Substitutions in a nanobody designed against TraO

The target is the conjugative transposon protein TraO from Bacteroidota.

Target sequence: MKKYIYTVMLVLMGITIAQAQRMLAKQKGLEVNAGVLSNDKIGNDYYLNIGMTVNGKNGNYLLWALEYTHQYHDYKNLRIPQETYTAEGGYSFFLLGDGRKNITLNAAITGVAGYESINRGETILYDGAKILSGDNFIFGAGGRLTIETYLSDRFVLVLQGRAKALWGTDLKQFRPSAGVGLRFNF

Starting nanobody, numbered sequentially like the target: DVQLVESGGGLVQPGGSLRLSCAASGRTISDDSIGWFRQAPGKEREFVVAINPLIERGDAVSLEGRFTISRDNAKNTVYLQINSLRPEDTAVYYCASVRYSRNIDMDEPDEYDYWGQGTLVTVSS

A model of the two together, with the target as the first chain:
């Protein structure tokens, strides 16, 4: 008897917690972004990411993403890949919108952590030159400025400007980028 | 832009060692490709060794590993260590720089934008 009462109470408590979490949670979104890392090698220097958003109040939202970046460094006839694999999480703040909420301007602050691979771990080149950086854990912070246009109640076109400050790398610490994305709210 | 000042040249005996310095101002060396070149009398300017944020380009095979580059970001300075000096190493040694974003061939002197005035190294016979 007591065992079933505690079990029922725990299930009811769990159901109540689940309902409260659903009632507190606003619309979720799946977002895919792609962009450029620099202004001189479009097509070679890019980022791709996939992420989730959870809307808060007043046009703010929680975000996280998994991102891949790719760029080349030229050396003689070789192209040396620099690749990153990162997780990013943060919060986006509503700044401005038109009165009809078709277009919004948001700014976000994020934390970034992941891995940077140079020449996929190979440090000696064919001519004996040395790559000074190997594969490294990297971490840091990022900022985004986004222009978000509602194409429908569910689809949002995102234009983004980004900058990251990364530690754990021997390469450029400050990394600006720009791109576009599509968010599906559900 | 960047200004480069070489120092450390002088007269040395064969078999000796010497460390040249290239002090940079106006921009940090972590943003640049830095190369060492030399020019002996009557010869063309010759690549010695280079470094950028990604790659250390070692000395030519004919120099037999006697030339080593290093950098000190805190002093904004690049060094050239010369070991086992020979009379044929007598030359004016130049430090050169260019923005790393230019993606240059580091052994090509025509690709560098900024040059120091040079420092003379004389190896007595």
């Amino acid at each position: 008897m007591k065992k079933y009462i505690y079990t029922v109470m725990l299930v009811l408590m769990g159901i109540t917690i689940a309902q409260a979490q659903r009632m507190l949670a606003k619309q979720k979104g799946l977002e895919v972004n792609a962009g450029v890392l620099s202004n001189d090698k479009i097509g070679n220097d890019y980022y791709l990411n996939i992420g989730m958003t959870v809307n808060g109040k007043n046009g703010n939202y929680l975000l996280w993403a998994l991102e891949y970046t790719h760029q080349y460094h030229d050396y003689k006839n070789l192209r040396i890949p620099q690749e990153t694999y990162t997780a990013e999480g943060g919060y986006s703040f509503f700044l401005l919108g038109d009165g009809r909420k078709n277009i919004t301007l948001n700014a976000a602050i994020t934390g970034v952590a992941g891995y940077e691979s140079i020449n996929r771990g190979e440090t000696i080149l064919y001519d004996g030159a040395k790559i000074l950086s190997g594969d490294n854990f990297i971490f840091g912070a990022g900022g985004r400025l986004t222009i978000e246009t509602y194409l429908s109640d569910r689809f949002v076109l995102v234009l983004q400007g980004r900058a990251k400050a990364l530690w754990g790398t021997d390469l450029k610490q400050f990394r600006p980028s720009a791109g576009v994305g599509l968010r599906f709210n559900f | 832009d960047v200004q480069l000042v070489e120092s450390g040249g002088g007269l040395v005996q064969p078999g000796g060692s010497l460390r040249l310095s290239c002090a940079a101002s106006g921009r940090t060396i972590s943003d640049d490709s830095i190369g060492w070149f030399r020019q002996a009398p009557g010869k063309e300017r010759e690549f010695v060794v280079a470094i950028n944020p990604l790659i250390e380009r070692g000395d030519a095979v004919s120099l037999e590993g006697r030339f080593t580059i290093s950098r000190d970001n805190a002093k904004n300075t690049v060094y050239l260590q010369i070991n086992s000096l020979r009379p044929e190493d007598t030359a004016v040694y130049y430090c050169a720089s260019v923005r790393y974003s230019r993606n240059i061939d580091m052994d090509e002197p025509d690709e560098y934008d900024y040059w120091g005035q040079g420092t003379l190294v004389t190896v007595s016979s």

All structures and binding outcomes here are computed predictions, and none has been measured.

The first mutant is L54S. In the nanobody's CDR2, L54 packs against the target's H73, I80, I131 and L171 and forms a backbone hydrogen bond with L132. The substitution is predicted to impair binding severely, and no reliable pose emerges. Serine is small and polar, so it probably cannot fill the largely hydrophobic patch that leucine covers.

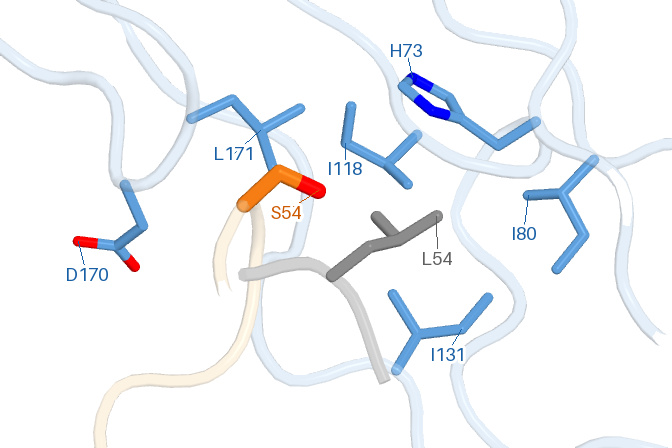
L54S laid onto the earlier design's pose near H73, I80, I131 and L171, with the old side chain gray, the new one orange and target residues blue. The close-ups each come from a single predicted structure, whose polar contacts are dashed; the text follows the consensus of the predictions, so the two can differ.

L54T/R57T changes the same leucine along with CDR2's R57, which rests on the target's Y75 and lies near the like charge of its K76. Computed binding goes down, and the nanobody cannot be placed with confidence. Threonine is shorter and more polar than leucine and may cover the patch poorly, though either substitution could be responsible.

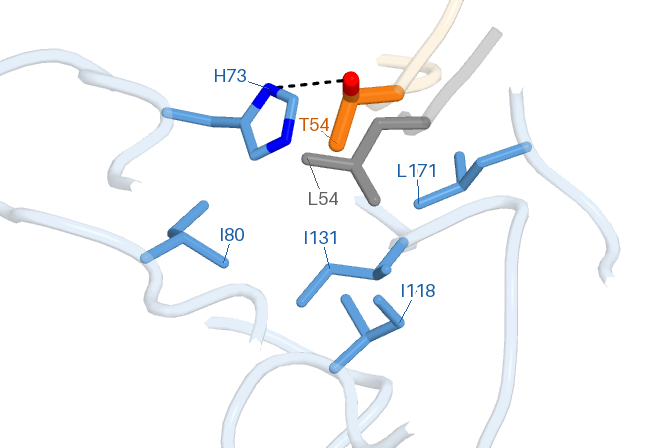
L54T near the target's H73, I80, I131 and L171.

I55M/I104H alters I55 in CDR2, which packs against the target's Y75 and I80, and I104 in CDR3, which only grazes its D74. The pair is predicted to improve binding and becomes the working design. M55 lies against Y75 and I131, while H104 makes no lasting contact. Nearby, the nanobody's R102 gains a salt bridge to the target's D40, packing against K41 and a backbone hydrogen bond with D74. A better seating of CDR3 may explain the gain, but neither substitution can be credited alone.

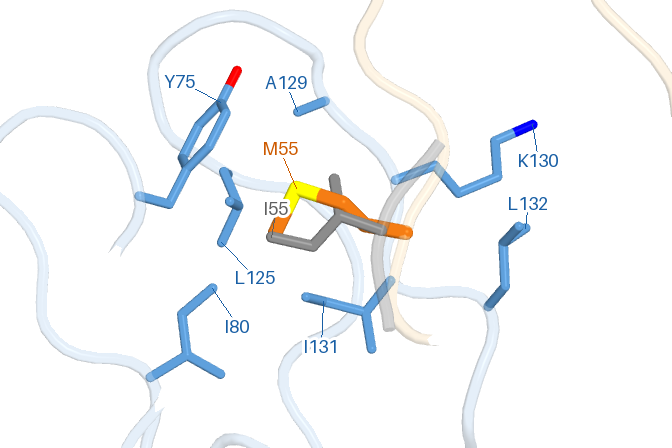
I55M near the target's Y75, I80 and I131.

N52G removes a CDR2 side chain that only brushes the target's L132. This is expected to hurt, and N52 stays. Glycine brushes L132 too, and the nanobody's D107 even gains a salt bridge to the target's K76, so the contacts do not explain the loss. Glycine may make the loop too flexible.

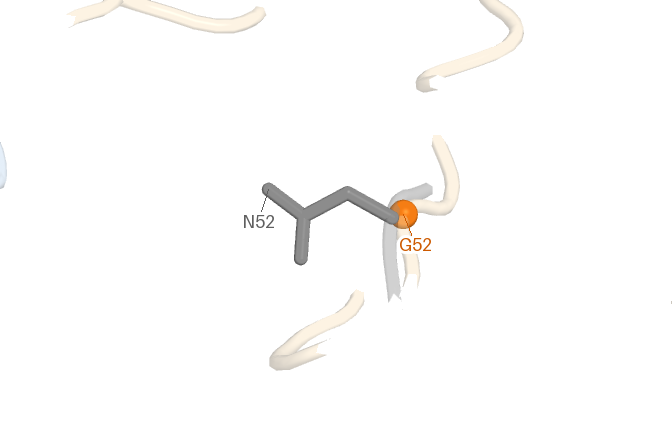
N52G, with no target residue close enough to draw.

L54E puts an acid in place of the leucine, which in the working design packs against the target's H73, I80 and L171 and makes backbone hydrogen bonds with L132 and S133. The complex is predicted to be strongly destabilized, with no dependable pose. Burying a charge against hydrophobic side chains is costly, and the target's nearby D170 may add repulsion.

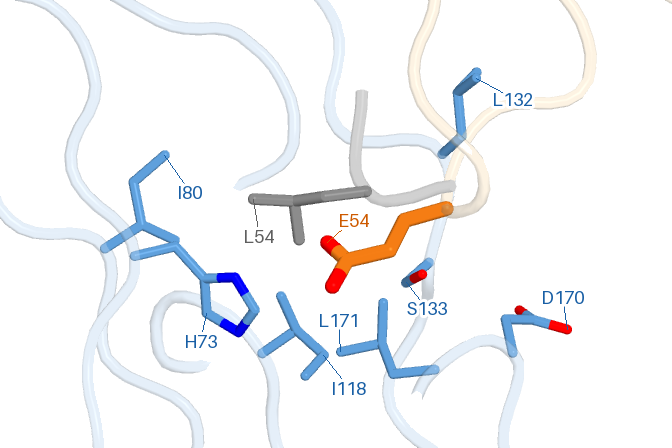
L54E laid onto the earlier design's pose near the target's H73, I80, D170 and L171.

R102L replaces a CDR3 arginine that forms salt bridges with the target's D40 and D45, packs against K41 and H73, and hydrogen bonds to the backbone of Y72 and D74. Computed binding falls sharply, and the model finds no convincing placement. Leucine lacks arginine's reach, charge and side-chain hydrogen bond donors, which likely makes it a poor fit for this polar site.

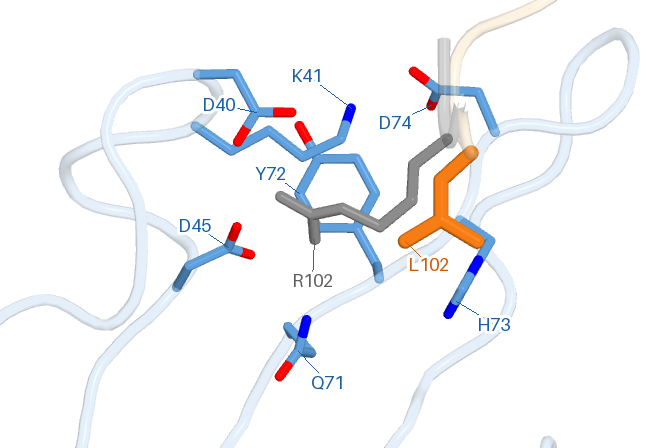
R102L laid onto the earlier design's pose near the target's D40, K41, D45 and Y72.

R99E/P109E changes two CDR3 residues that have no persistent contact with the target. Predicted binding is essentially unchanged, and the pair is not kept. Neither glutamate engages the target, but contacts shift elsewhere. The nanobody's R57 gains packing with the target's A129, and H104 gains packing with D74 and a backbone hydrogen bond with K76. R102 loses its salt bridges and its contact with K41. The gains may offset the losses, which suggests that those salt bridges are not the whole value of R102.

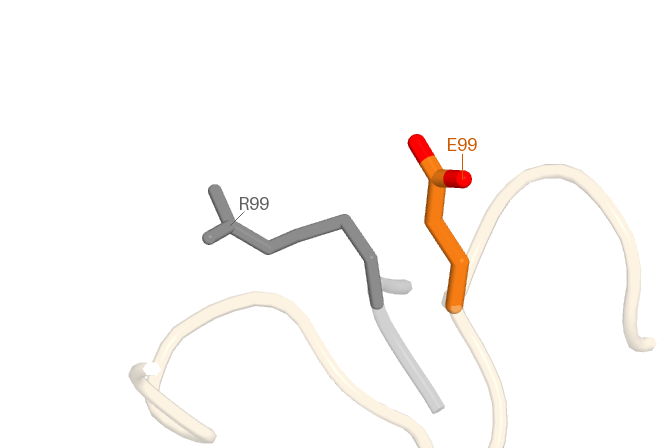
R99E, with no target residue close enough to draw.

M55L exchanges the CDR2 methionine lying against the target's Y75 and I131 for another hydrophobic residue. It is expected to hurt a great deal, and no trustworthy pose results. Shape may matter here: methionine is slender and flexible, whereas leucine forks midway along its side chain. Since the starting isoleucine does give a pose, branching alone is not the explanation.

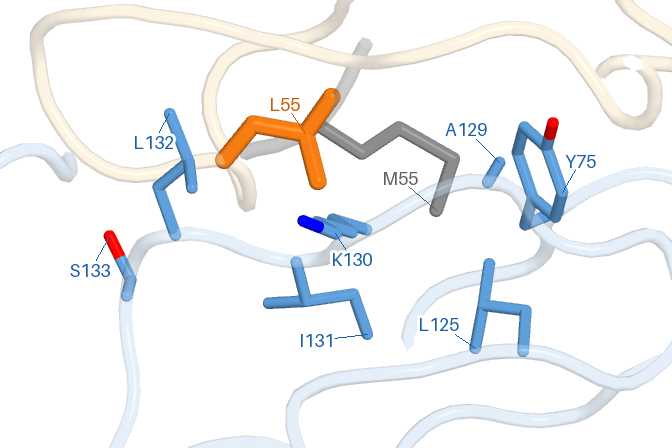
M55L near the target's Y75, A129 and I131.

R57E reverses the charge of the CDR2 residue that rests on the target's Y75, close to K76. The prediction is a large loss of binding, without a reliable pose. A glutamate might seem a natural partner for the lysine, so simple charge pairing does not account for this. Perhaps a carboxylate sits poorly against the tyrosine ring.

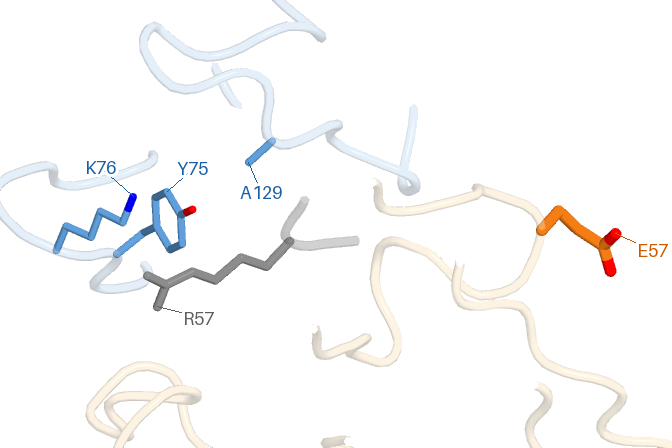
R57E laid onto the earlier design's pose near the target's Y75, K76 and A129.

R57Q/S101D makes that same arginine, on the target's Y75 and near K76, neutral, and changes a CDR3 serine with no lasting target contact. Computed binding goes up, and both substitutions join the working design. Q57 keeps the packing against Y75 without placing a positive charge beside K76, a plausible source of the gain. D101 stays clear of the target, but an indirect contribution cannot be excluded.

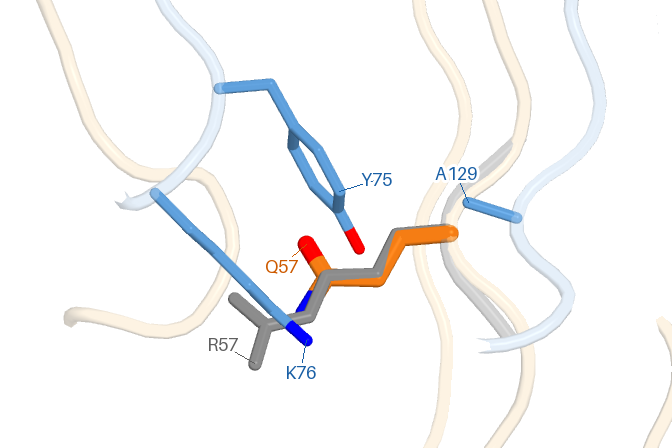
R57Q near the target's Y75, K76 and A129.

D110G changes a CDR3 aspartate that makes no regular contact with the target. It is predicted to destabilize the complex greatly, leaving the pose uncertain. Interface contacts offer no explanation, though the aspartate may help hold CDR3 in shape.

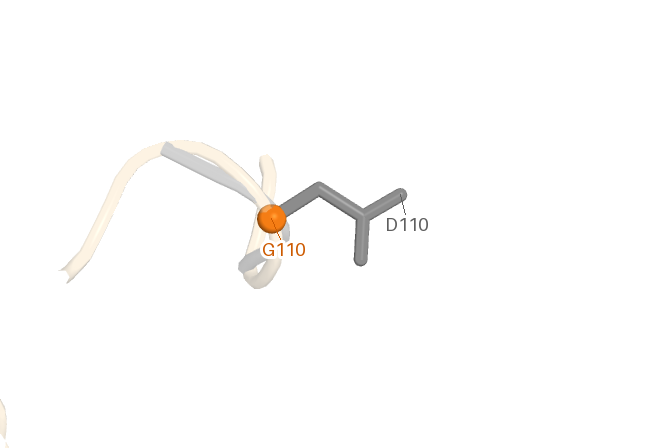
D110G laid onto the earlier design's pose, with no target residue close enough to draw.

L54Q returns to the CDR2 leucine, now packed against the target's H73 and L171, with backbone hydrogen bonds to L132 and S133. Computed binding drops steeply, and no credible pose is found. Glutamine is uncharged and about as large as leucine, so its polarity is the likely problem.

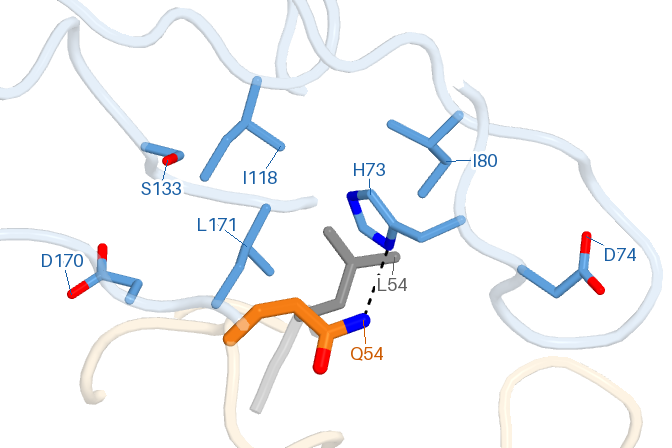
L54Q near the target's H73, I80 and L171.

P53K/D105G changes P53 in CDR2, which lightly touches the target's S133, D170 and L171, and D105 in CDR3, which grazes its K76. Together they are predicted to impair binding heavily, and the placement becomes unreliable. Such light contacts explain little. Losing a proline and adding a glycine could loosen both loops, but the effects cannot be separated.

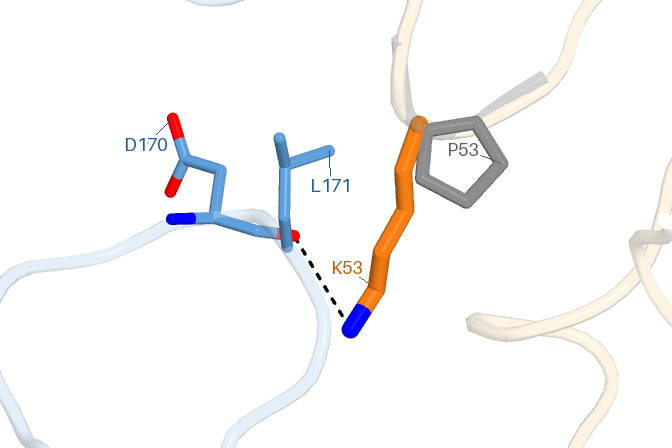
P53K near the target's D170 and L171.

P53H/R102S pairs another change of that lightly contacting proline with replacement of the CDR3 arginine, which at this stage engages the target's S38, D40, K41, D45, Y72, H73 and D74. This is expected to hurt badly, and the model settles on no clear pose. Serine is too short to span the arginine's site, which fits the result for R102L, although H53 may share the blame.

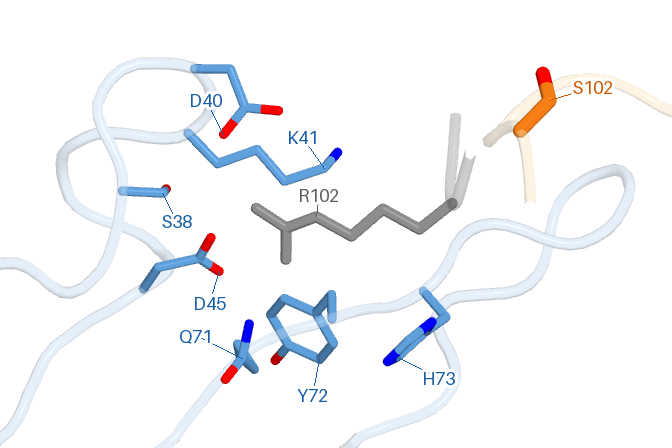
R102S laid onto the earlier design's pose near the target's S38, D40, K41 and D45.

L54Y/E56W brings aromatic rings into CDR2. L54 sits against the target's H73 and L171, while E56 packs against its K130 and L132 and makes a backbone hydrogen bond with K130. Predicted binding is far weaker, with no secure pose. Either ring may be too bulky to let the loop's backbone pair with the target's.

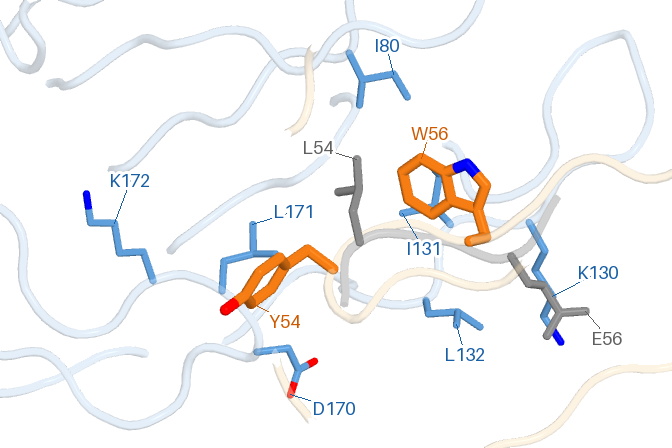
L54Y/E56W laid onto the earlier design's pose near the target's K130, L132 and L171.

L54A/D105G trims both the leucine on the target's H73 and L171 and the aspartate grazing its K76. Computed binding goes far down, again without a dependable pose. Alanine is nonpolar but probably too small for the patch. D105G is never tested alone, so its share is unknown.

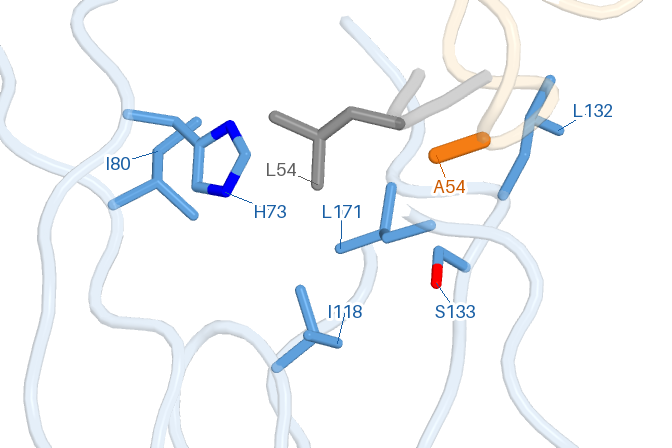
L54A laid onto the earlier design's pose near the target's H73, I80 and L171.

L54I/Q57I puts isoleucine in place of the leucine on the target's H73 and L171 and of the glutamine on its Y75. The pair is predicted to destabilize the complex and is set aside, although a pose survives. I54 packs against H73 and I118 and keeps the backbone bond to L132, but loses L171 and the bond to S133. I57 still rests on Y75, and the nanobody's M55 picks up the target's I80. Isoleucine branches closer to the backbone than leucine and may fit less well at 54, though I57 could also contribute.

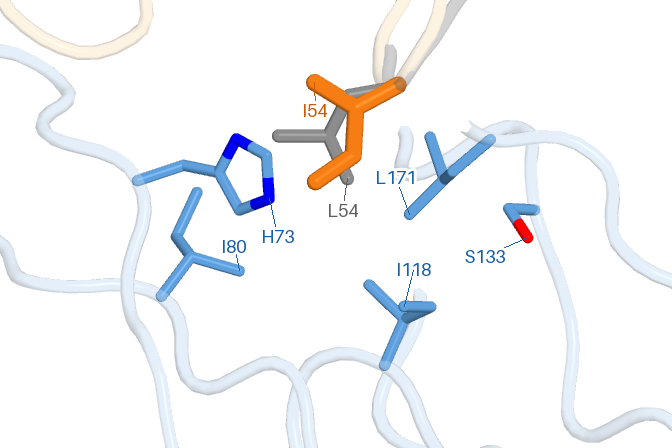
L54I near the target's H73, I118 and L171.

E56V replaces the CDR2 glutamate that packs against the target's K130 and L132 and bonds to the K130 backbone. It is expected to help and is carried forward. V56 keeps the backbone bond and the packing against L132, but no longer packs against K130. Valine probably suits the neighboring leucine better than a charged group does, and its preference for an extended backbone may support the pairing.

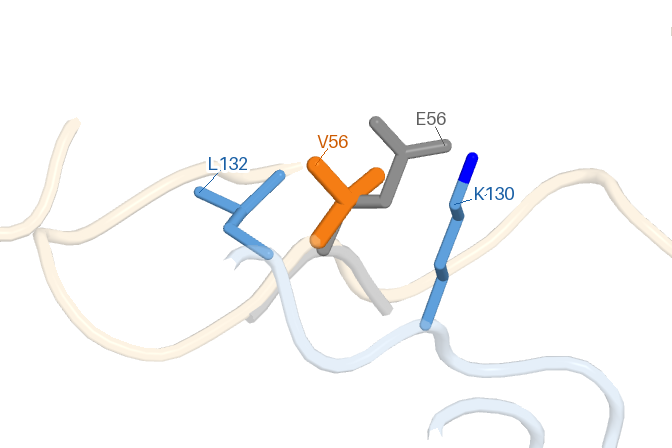
E56V near the target's K130 and L132.

The best design overall carries I55M/E56V/R57Q/S101D/I104H. It is predicted to bind far better than the starting nanobody, with moderate confidence in the modelled interface.

Final sequence: DVQLVESGGGLVQPGGSLRLSCAASGRTISDDSIGWFRQAPGKEREFVVAINPLMVQGDAVSLEGRFTISRDNAKNTVYLQINSLRPEDTAVYYCASVRYDRNHDMDEPDEYDYWGQGTLVTVSS

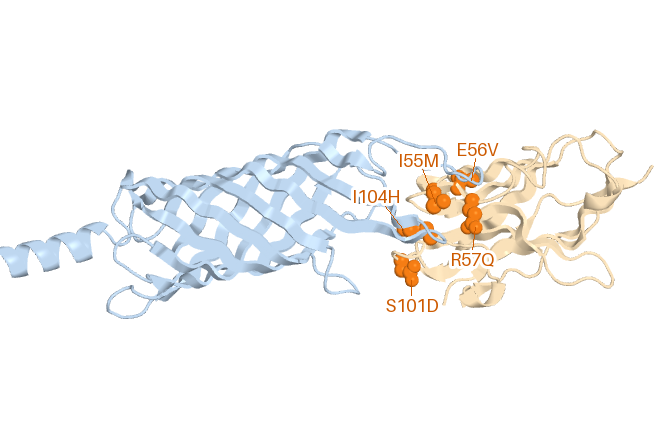
The final complex, with the target pale blue, the nanobody pale orange and side chains that differ from the start as orange spheres.

The predictions favor a CDR2 that pairs its backbone with the target's K130 and L132 and presents well-fitted hydrophobic side chains. Leucine is preferred at 54, against the target's H73 and L171, and every mutant replacing it is predicted to bind worse. The nanobody's I51 and V56 cover the target's L132, while methionine at 55 and a neutral glutamine at 57 lie against its Y75, with Q57 also hydrogen bonding to it.

In CDR3, the predictions favor arginine at 102, reaching the target's D45 and the backbone of Y72. In the final model, H104 hydrogen bonds to the target's H73, and both R102 and H104 pair with the D74 backbone. The nanobody's Y100 and D105 rest on the target's K172 and K76, respectively.

The predictions argue against small or polar residues at 54, leucine at 55, glutamate at 57, shorter side chains at 102, and glycine at 52 or 110. With less certainty, since the evidence comes from paired substitutions, they also disfavor aromatic rings at 54 and 56 and replacement of P53 or D105.